Client: The target is the DUF218 domain-containing protein from Eubacteriales.
Target sequence: MNQKFLEQLTEFIFVEDLPEKADIIFIPGSGFPQLAEEAAGLYHRGYAPYILPSGRYSILTGHFGGVQEKAWMYPGDYETEWEFLKEVLIKQQVPEKAVLKEDQATYTYENAIYSRKVTDSLGMEIHRAILCCKPYHARRSLLYYQLLFPDTRFLVCPVRESDVTRENWFLTEKGTKIVLGEIERIGIQFHDIMREMRENDAAENSPK
Starting binder, the first parent: MSLFSGMSEEEFLEEVIQQTAARKAEMADLLKRAGFKNLQELAAEVDDIEDAFDALRILRRRVRDRDGDDDR

Backbone model:
Amino acid sequence: MNQKFLEQLTEFIFVEDLPEKADIIFIPGSGFPQLAEEAAGLYHRGYAPYILPSGRYSILTGHFGGVQEKAWMYPGDYETEWEFLKEVLIKQQVPEKAVLKEDQATYTYENAIYSRKVTDSLGMEIHRAILCCKPYHARRSLLYYQLLFPDTRFLVCPVRESDVTRENWFLTEKGTKIVLGEIERIGIQFHDIMREMRENDAAENSPK
Amino acid sequence: MSLFSGMSEEEFLEEVIQQTAARKAEMADLLKRAGFKNLQELAAEVDDIEDAFDALRILRRRVRDRDGDDDR
């Protein structure tokens, strides 16, 4: 990588931390089993006592779009992303009681919102959390989870299996579109979130 | 540093839950006004759409363009 803008965009998007002992592992919803496989590996290495896979299905499809890779390992008809990711965790030998449930979220912001609702309903205090995500979604996922868990220290542990990586994203039109698309979405979506919050805060503080 | 100085964490969570519901309600209305049966039809017609924020932006623009200018 020979230009500073590539280095800076790469470092911004492809967040990656060494794992540390945490209270929970979060998995934003996906049809890719690797997210849950990575989480299971971290669980078995003793990094967290609970895993919360989160997701119903994409709001765009209105149904679970199917197992995206390794379908021969995970045969079944799944109604939600949560149900699929739970099955991956169970096949990876995670005990059922360690797998928490969030099956209503239909996009990444809702993954964070409803995950906070679940941990609140269980009376959990989350001081440290691991986030298992696709490597090129790392920054946007982290920003959403940090917004809903402002007192939590996050460790981002992205899946290692991806065709779009820190080393190759800028070498293809596909990788370029994906990574620059993430940057654009962060700008656009947080603009909307910030506007909504400013407007609501002004209304709450207005004299009657 | 706080953008939401007048809001507790509990109030913030309730607010964002309400906003995600309102976002979905607005999308349903705009889909009808833009002539789509559902988000799947919209997603089949456009590129680079991933979530509710993208869908809502596209739908707002299409309804504005279809309904024309309010200056008449």
């Amino acid at each position: 990588m020979n230009q500073k803008f590539l280095e800076q965009l790469t470092e911004f998007i492809f967040v990656e931390d060494l794992p540390e002992k945490a209270d929970i592992i979060f998995i934003p919803g996906s049809g890719f089993p690797q997210l849950a496989e990575e989480a299971a590996g971290l669980y078995h290495r003793g990094y967290a006592p609970y895993i919360l896979p989160s997701g119903r299905y994409s709001i765009l499809t209105g149904h679970f779009g199917g197992v995206q890779e390794k379908a021969w390992m995970y045969p079944g008809d799944y109604e939600t992303e949560w149900e699929f990711l739970k099955e991956v965790l169970i096949k990876q030998q995670v005990p059922e009681k360690a797998v928490l449930k969030e099956d209503q979220a239909t996009y990444t912001y809702e993954n964070a919102i409803y995950s906070r609702k679940v941990t609140d309903s269980l009376g959990m205090e989350i001081h440290r959390a691991i986030l298992c995500c696709k490597p090129y979604h790392a920054r946007r996922s982290l920003l959403y989870y940090q917004l809903l868990f402002p007192d939590t220290r996050f460790l981002v542990c992205p899946v290692r299996e991806s065709d779009v990586t820190r080393e190759n994203w800028f070498l293809t039109e596909k990788g370029t579109k994906i990574v620059l698309g993430e940057i654009e979405r962060i700008g656009i979506q947080f603009h909307d979130i910030m506007r909504e919050m400013r407007e609501n805060d002004a209304a709450e503080n207005s004299p009657k | 540093m706080s953008l939401f100085s007048g809001m507790s964490e509990e109030e913030f969570l309730e607010e964002v839950i309400q906003q995600t519901a309102a976002r979905k309600a607005e999308m349903a209305d705009l889909l009808k006004r833009a002539g789509f049966k559902n988000l799947q039809e919209l997603a089949a017609e456009v590129d680079d759409i991933e979530d509710a924020f993208d869908a809502l932006r596209i739908l707002r623009r299409r309804v504005r363009d279809r309904d024309g200018d309010d200056d008449r």
All the structures and verdicts we discuss are computed; none is measured. The first candidate carries two mutations in the binder's helix 1, L13->Y and I17->W. Do larger aromatic side chains help there?

Consultant: The pair is disfavored by the calculation, so the parent stays. In the parent, L13 lies against the target's R116, while I17 only grazes I113 and K117. The candidate has no reliably predicted pose, so its new contacts are unknown. The added bulk may be hard to fit, but the two mutations can't be judged separately.

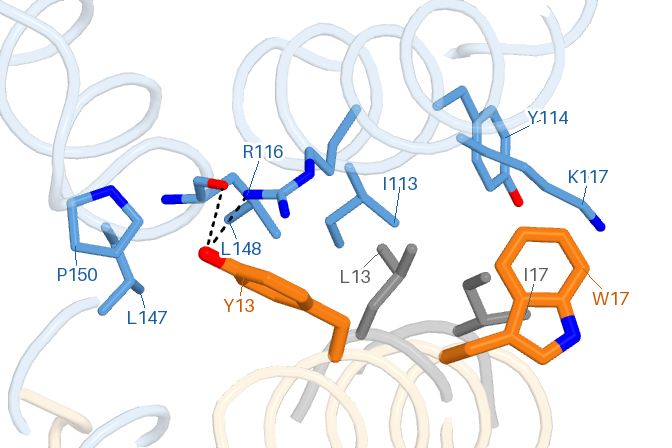
L13->Y and I17->W on the binder, old side chains in gray and new ones in orange, with target residues including I113, R116 and K117 in blue. Here and below, any dashes link polar atoms that lie close in one sampled model; the discussion ignores those that don't recur across predictions.

Client: Next, also in helix 1, T20->A and R23->E. One removes a hydroxyl, the other reverses a charge. What happens?

Consultant: This candidate is disfavored too, and the parent is kept. T20 hydrogen-bonds to the target's Y107 and E110 and rests against E110. R23 hydrogen-bonds to Y107 and forms a salt bridge with the target's E196. No dependable pose comes back for the candidate. A likely contributor is charge: E23 would bring a negative group towards E196, where the parent has a positive one.

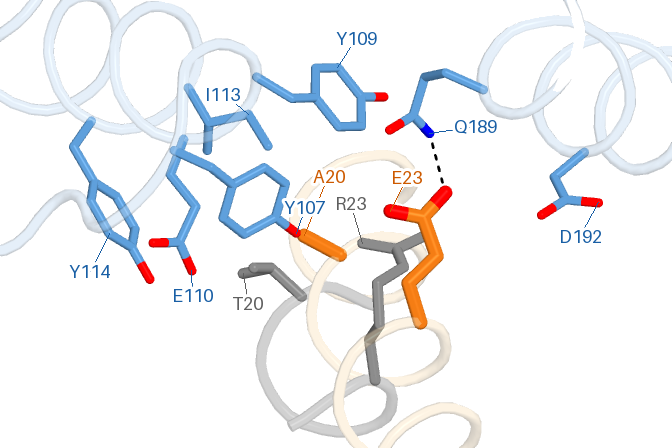
T20->A and R23->E on the binder, with target residues including Y107, E110 and D192.

Client: What about F12->Y in helix 1 together with I49->W in the loop before helix 3?

Consultant: Disfavored by the calculation, so we stay with the parent. F12 sits against L147 and M197 of the target, and I49 covers the target's L60. How Y12 and W49 would sit isn't predicted with any confidence. One inference is that tyrosine's hydroxyl suits the greasy L147 and M197 surface less well than plain phenylalanine, though W49 may be just as responsible.

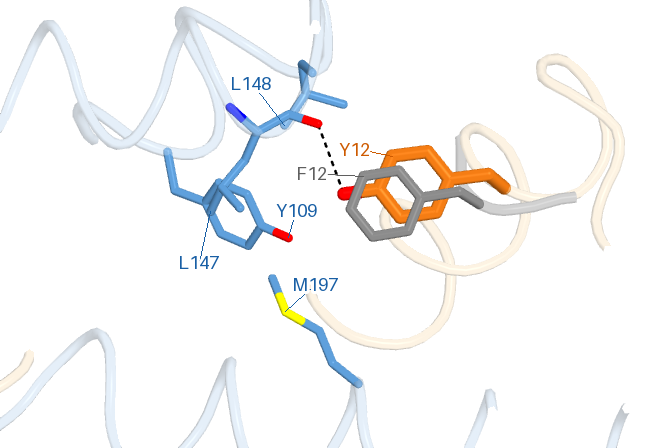
F12->Y on the binder, with target residues Y109, L147, L148 and M197.

Client: Now K24->R in helix 1, which keeps the positive charge, and E50->K in the same loop as I49, which reverses one. Does the pair pay off?

Consultant: No, it is disfavored, and the parent remains. K24 salt-bridges the target's E110 and lies along I59. E50 salt-bridges the target's R185, although it also has the like-charged E182 nearby. The modelled pose of the candidate is too uncertain to read. K50 would set positive against positive at R185, which is a plausible cost; why K24->R should matter, if it does, the contacts don't say.

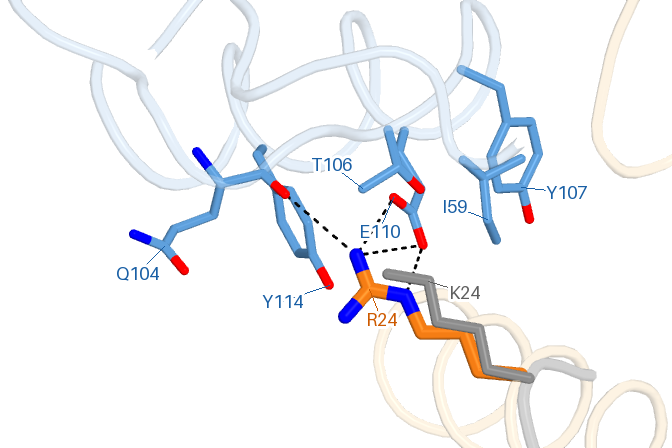
K24->R on the binder, with target residues including I59, T106, Y107 and E110.

Client: Try R23->A, which deletes the helix 1 charge, with E50->R in the loop.

Consultant: That candidate is strongly disfavored by the calculation, and the parent holds its place. R23 loses the side chain that pairs with the target's E196 and hydrogen-bonds to Y107, while E50 gives up its attraction to R185. No replacement contacts can be read with confidence. Both changes work against the target's charges, which probably explains part of the drop, but not how it divides between them.

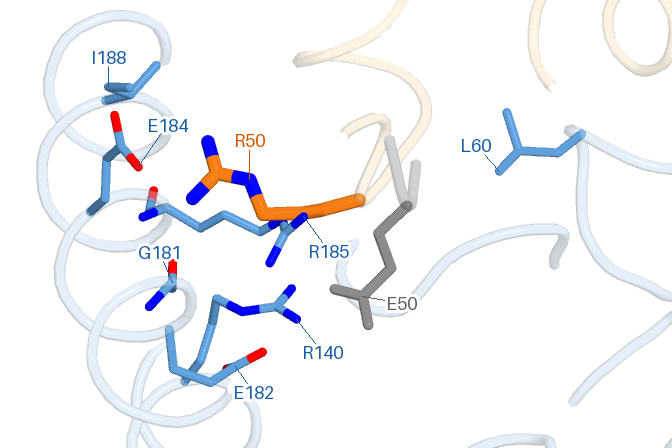
E50->R on the binder, laid onto the parent's pose, with target residues including E182, E184 and R185.

Client: A single mutation next: F53->L in helix 3, hydrophobic for hydrophobic. Is that a safe swap?

Consultant: It is strongly disfavored, and here the effect belongs to one mutation alone. The parent is unchanged. F53 touches a broad patch of the target: Y107, Y109, Q189, D192 and I193. Leucine has no aromatic ring to spread over that patch, but the candidate's pose is unreliable, and the parent's contacts alone don't explain so large a drop.

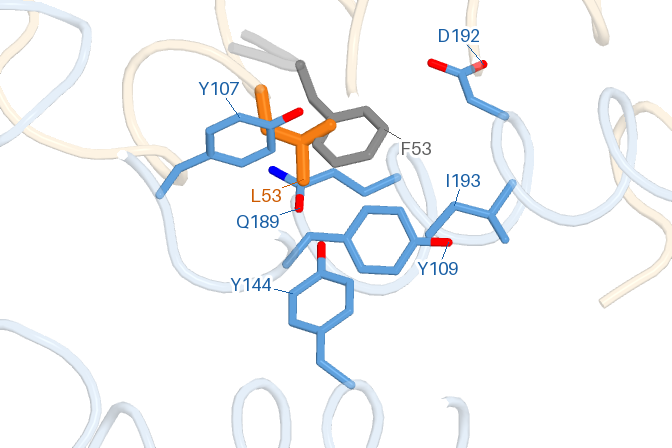
F53->L on the binder, laid onto the parent's pose, with target residues including Y107, Y109, Q189 and I193.

Client: Consider two reductions: L3->V in the N-terminal loop and D54->G in helix 3.

Consultant: The calculation disfavors them, so the parent stands. L3 rests on the target's M194, and D54 makes a salt bridge with R185. What the candidate does instead can't be seen with any certainty. Glycine has no charge to offer R185, which is a reasonable suspect, yet the shorter V3 can't be cleared.

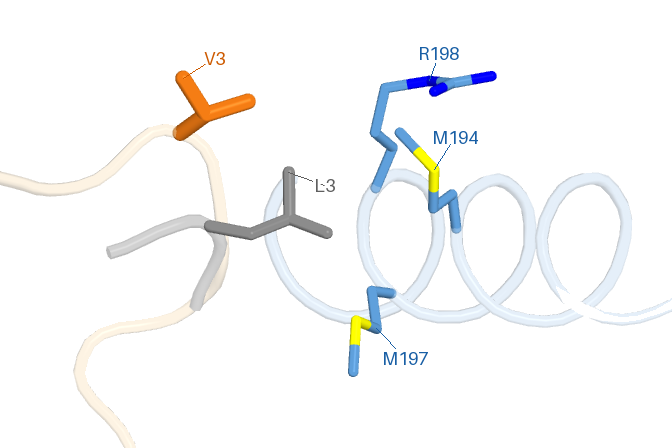
L3->V on the binder, with target residues M194, M197 and R198.

Client: Back to position 53, this time with F53->P, joined by R57->D one turn along helix 3. Proline and a charge reversal together: what is the verdict?

Consultant: Neither favored nor disfavored; the candidate comes out level, and the parent is retained. P53 keeps the target's Y107 and Q189 but gives up Y109, D192 and I193. D57 still lies against I188, as R57 does. Elsewhere, the binder's L13 gains I113, and V16 and T20 gain Y109, while T20 loses its hydrogen bonds to Y107 and E110 and its packing against E110. Gains and losses may roughly cancel, though the contacts don't show why proline fares better here than leucine.

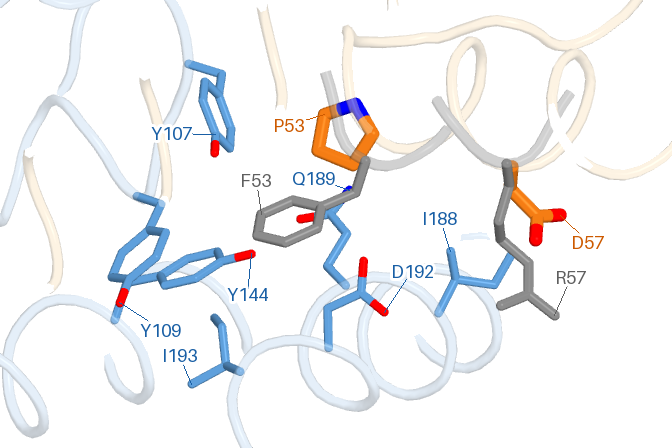
F53->P and R57->D on the binder, with target residues including Y107, I188 and Q189.

Client: Next comes E15->Y in helix 1 with R57->H in helix 3.

Consultant: The calculation is again indifferent, so the parent carries on. E15 lies against the target's N200; Y15 keeps that contact and its side chain adds a hydrogen bond to the backbone of E196. H57 stays against I188, and the binder's D54 now also rests on R185. The extra contacts bring no predicted gain, and nothing in them explains why.

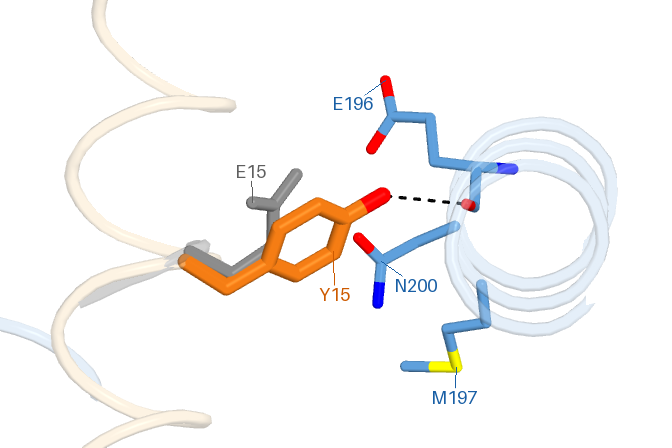
E15->Y on the binder, with target residues E196, M197 and N200.

Client: What if two polar residues become greasy: Q40->L in helix 2 and D51->L in the loop leading into helix 3?

Consultant: Strongly disfavored by the calculation; the parent is kept. Q40 makes only light contact with the target's L60, T61 and H63. D51 does much more: it salt-bridges R140, hydrogen-bonds to Q189 and touches Y107. The candidate's own arrangement isn't predicted reliably. Leucine can't pair with R140, so D51->L is the natural suspect, but this candidate doesn't isolate it.

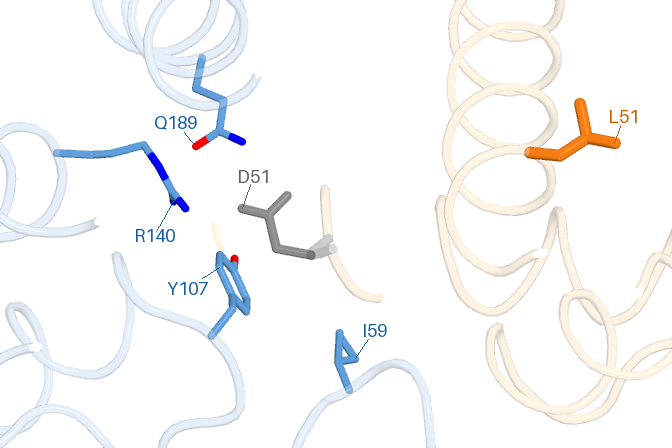
D51->L on the binder, laid onto the parent's pose, with target residues I59, Y107, R140 and Q189.

Client: Here are two small changes: G6->A in the N-terminal loop and E15->G in helix 1.

Consultant: The calculation sees no real difference, and the parent stays. A6 brushes D201 and N205 of the target just as G6 does, and G15 keeps only a faint touch on N200. L3 gains M197 and F4 gains D201, but the binder's E11 now comes near the like-charged E204. The modest contacts at both positions fit a flat result.

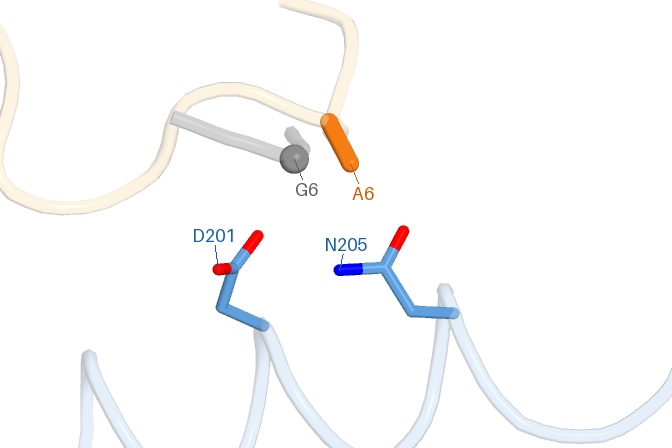
G6->A on the binder, with target residues D201 and N205.

Client: Let's test D51->L by itself, then.

Consultant: Alone, it is still strongly disfavored, so the parent is unchanged. This separates it from Q40->L: losing the aspartate is enough for a large predicted drop. The new pose is again unreliable, but the likely reason is simple. Leucine carries no charge for the target's R140 and no polar group for Q189.

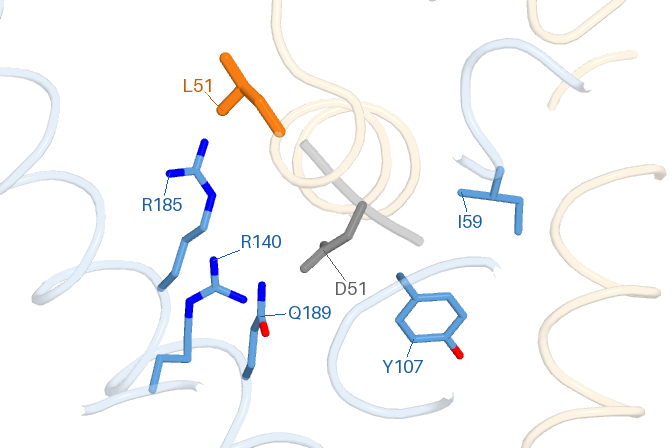
D51->L on the binder, laid onto the parent's pose, with target residues including Y107, R140 and Q189.

Client: Does methionine do any better? The candidate is D51->M with D54->W, at the start of helix 3.

Consultant: It is strongly disfavored as well, and the parent remains. Both aspartates pair with arginines on the target, D51 with R140 and D54 with R185, and neither replacement is charged. No trustworthy pose shows what M51 and W54 do instead. The loss of charge fits the result, without saying how much W54 adds.

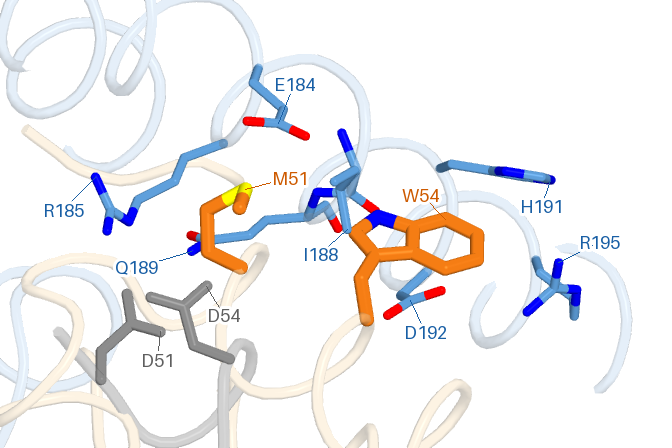
D51->M and D54->W on the binder, laid onto the parent's pose, with target residues including R185, I188 and Q189.

Client: Now G6->V alone, which puts a larger hydrophobic group in the N-terminal loop.

Consultant: Neither favored nor disfavored, so the parent continues. V6 settles against the target's N205, where G6 makes only slight contact. The binder's L3 also gains M197, and F12 gains L148. A greasy side chain against a polar asparagine may earn little, which would fit the level verdict.

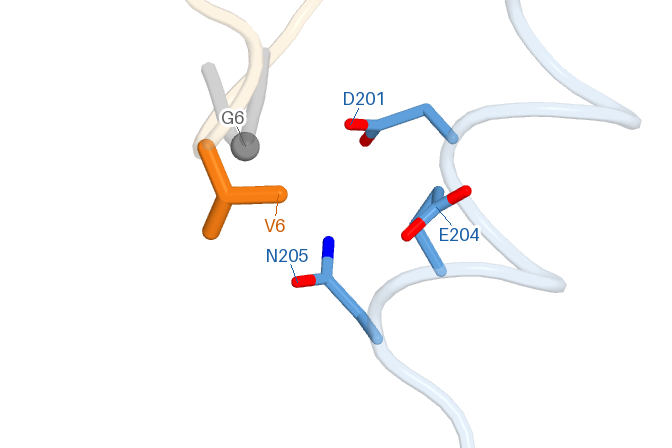
G6->V on the binder, with target residues D201, E204 and N205.

Client: L13->Y returns, now with D48->N in the loop before helix 3.

Consultant: This one is disfavored by the calculation, and we keep the parent. L13 sits on the target's R116. D48 salt-bridges R185 but also lies near the like-charged E184, so N48 would give up an attraction and a repulsion together. With no firm pose for the candidate, the contacts don't settle which mutation costs more.

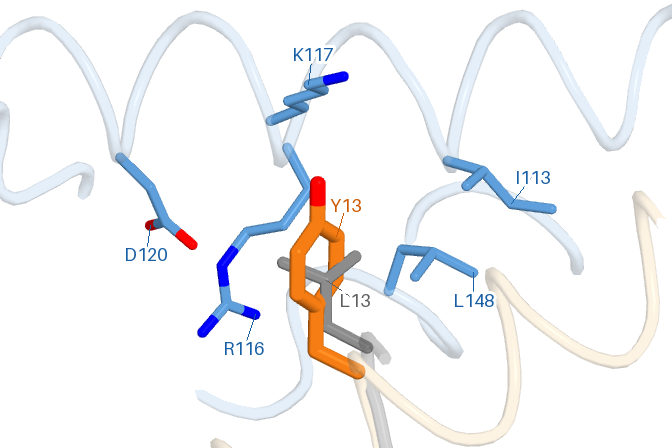
L13->Y on the binder, with target residues including I113, R116 and K117.

Client: A single polar swap in helix 1: V16->Q. Would you give up a hydrophobic residue here?

Consultant: Yes: it is favored by the calculation, and this candidate becomes the new parent. V16 rests against the target's I113. Q16 keeps that contact and adds a hydrogen bond to Y109. Around it, F12 gains L148 and L13 gains I113. The likely benefit is a polar group that can satisfy Y109 while the rest of the side chain still covers I113.

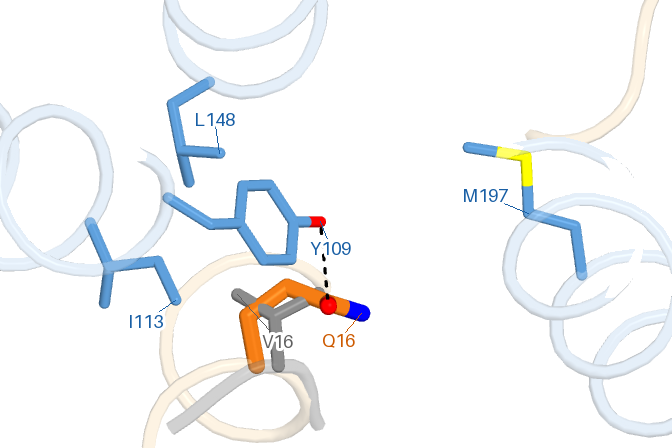
V16->Q on the binder, with target residues Y109, I113, L148 and M197.

Client: On the parent with Q16, the next candidate adds E15->R in helix 1 and F53->T in helix 3.

Consultant: The pair is favored, so it joins Q16 in the new parent. R15 keeps E15's hydrogen bond to the target's N200 and also packs against it. T53 gives up Y107 and Y109, holds Q189 and gains I188. Q16 now lies against Y109, I17 against I113 and T20 against Y107, at the price of T20's hydrogen bond to Y107 and D51's to Q189. A positive charge at 15 may suit the acidic E196 nearby, but neither mutation can claim the gain alone.

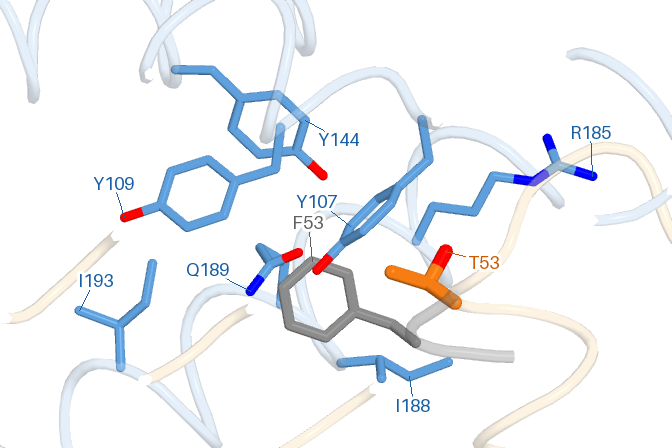
F53->T on the binder, with target residues including Y107, R185, I188 and Q189.

Client: From that parent, take Q19->F in helix 1 and A52->E at the start of helix 3.

Consultant: Favored by the calculation, and carried forward. Q19 hydrogen-bonds to and packs against the target's E196; F19 drops the hydrogen bond but reaches Y109, D192 and I193 as well as E196. E52 keeps A52's contact with Y107 and adds hydrogen bonds to T108, including one to its backbone. R23 gains Y107, and T53 trades Q189 for R185, while T20 loses Y109. A broad aromatic ring plausibly suits Y109 and I193, though the credit is shared with E52.

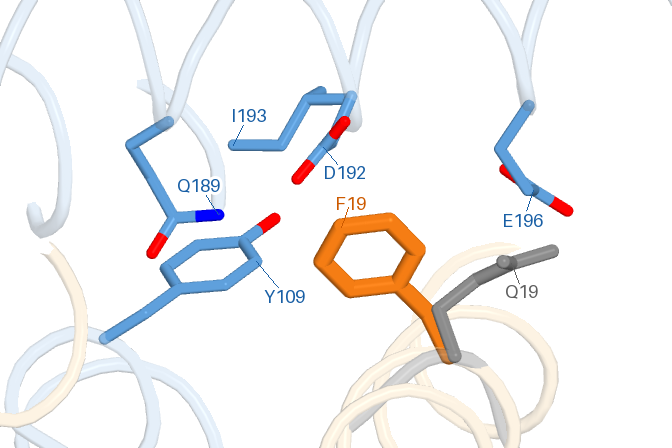
Q19->F on the binder, with target residues including Y109, D192, I193 and E196.

Client: Which design is the overall best, then?

Consultant: This last candidate. It carries E15->R, V16->Q, Q19->F, A52->E and F53->T, and is strongly favored over the starting design, with a confidently predicted interface. Whether it really binds is unknown.
Final binder: MSLFSGMSEEEFLERQIQFTAARKAEMADLLKRAGFKNLQELAAEVDDIEDETDALRILRRRVRDRDGDDDR

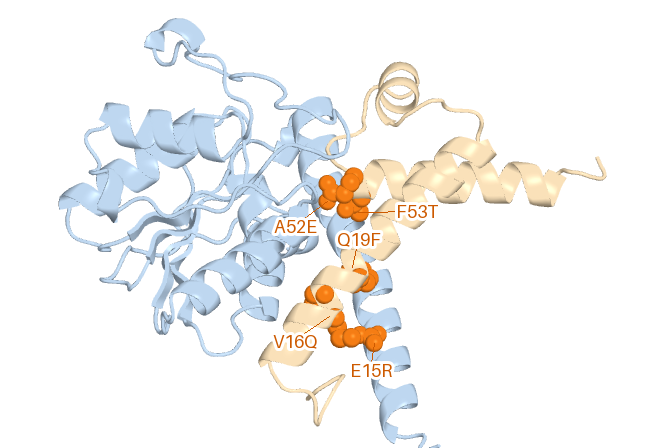
The whole final complex, with the target in pale blue, the binder in pale orange, and the side chains that differ from the starting design as orange spheres.

Client: What does this target want from a binder?

Consultant: First, the predictions favor acids facing its basic residues. D51 is the clearest case: leucine alone is strongly disfavored, and the final model keeps the salt bridge to the target's R140. E50 and D54 lie by R185, and replacing either is disfavored, though always alongside another mutation. Avoid greasy residues at 51, and be wary of positive ones at 50.

Second, they favor positive charge towards the target's acids. K24 pairs with E110 and R15 with E196. Removing or reversing R23's charge is disfavored, but only in pairs. Position 15 also tolerates tyrosine or glycine in company.

Third, helix 1 needs a greasy face with polar breaks. F12 covers L147, L148 and M197, and L13 covers I113; tyrosine at either is disfavored, again only in pairs. Glutamine at 16 is favored by itself, meeting both Y109 and I113. An aromatic at 19 and a glutamate at 52, which meets T108, are favored together, so their shares are unknown.

Position 53 resists a simple rule: leucine is strongly disfavored, proline is level beside R57->D, and threonine belongs to a favored pair. Position 6 looks tolerant, so effort is better spent elsewhere.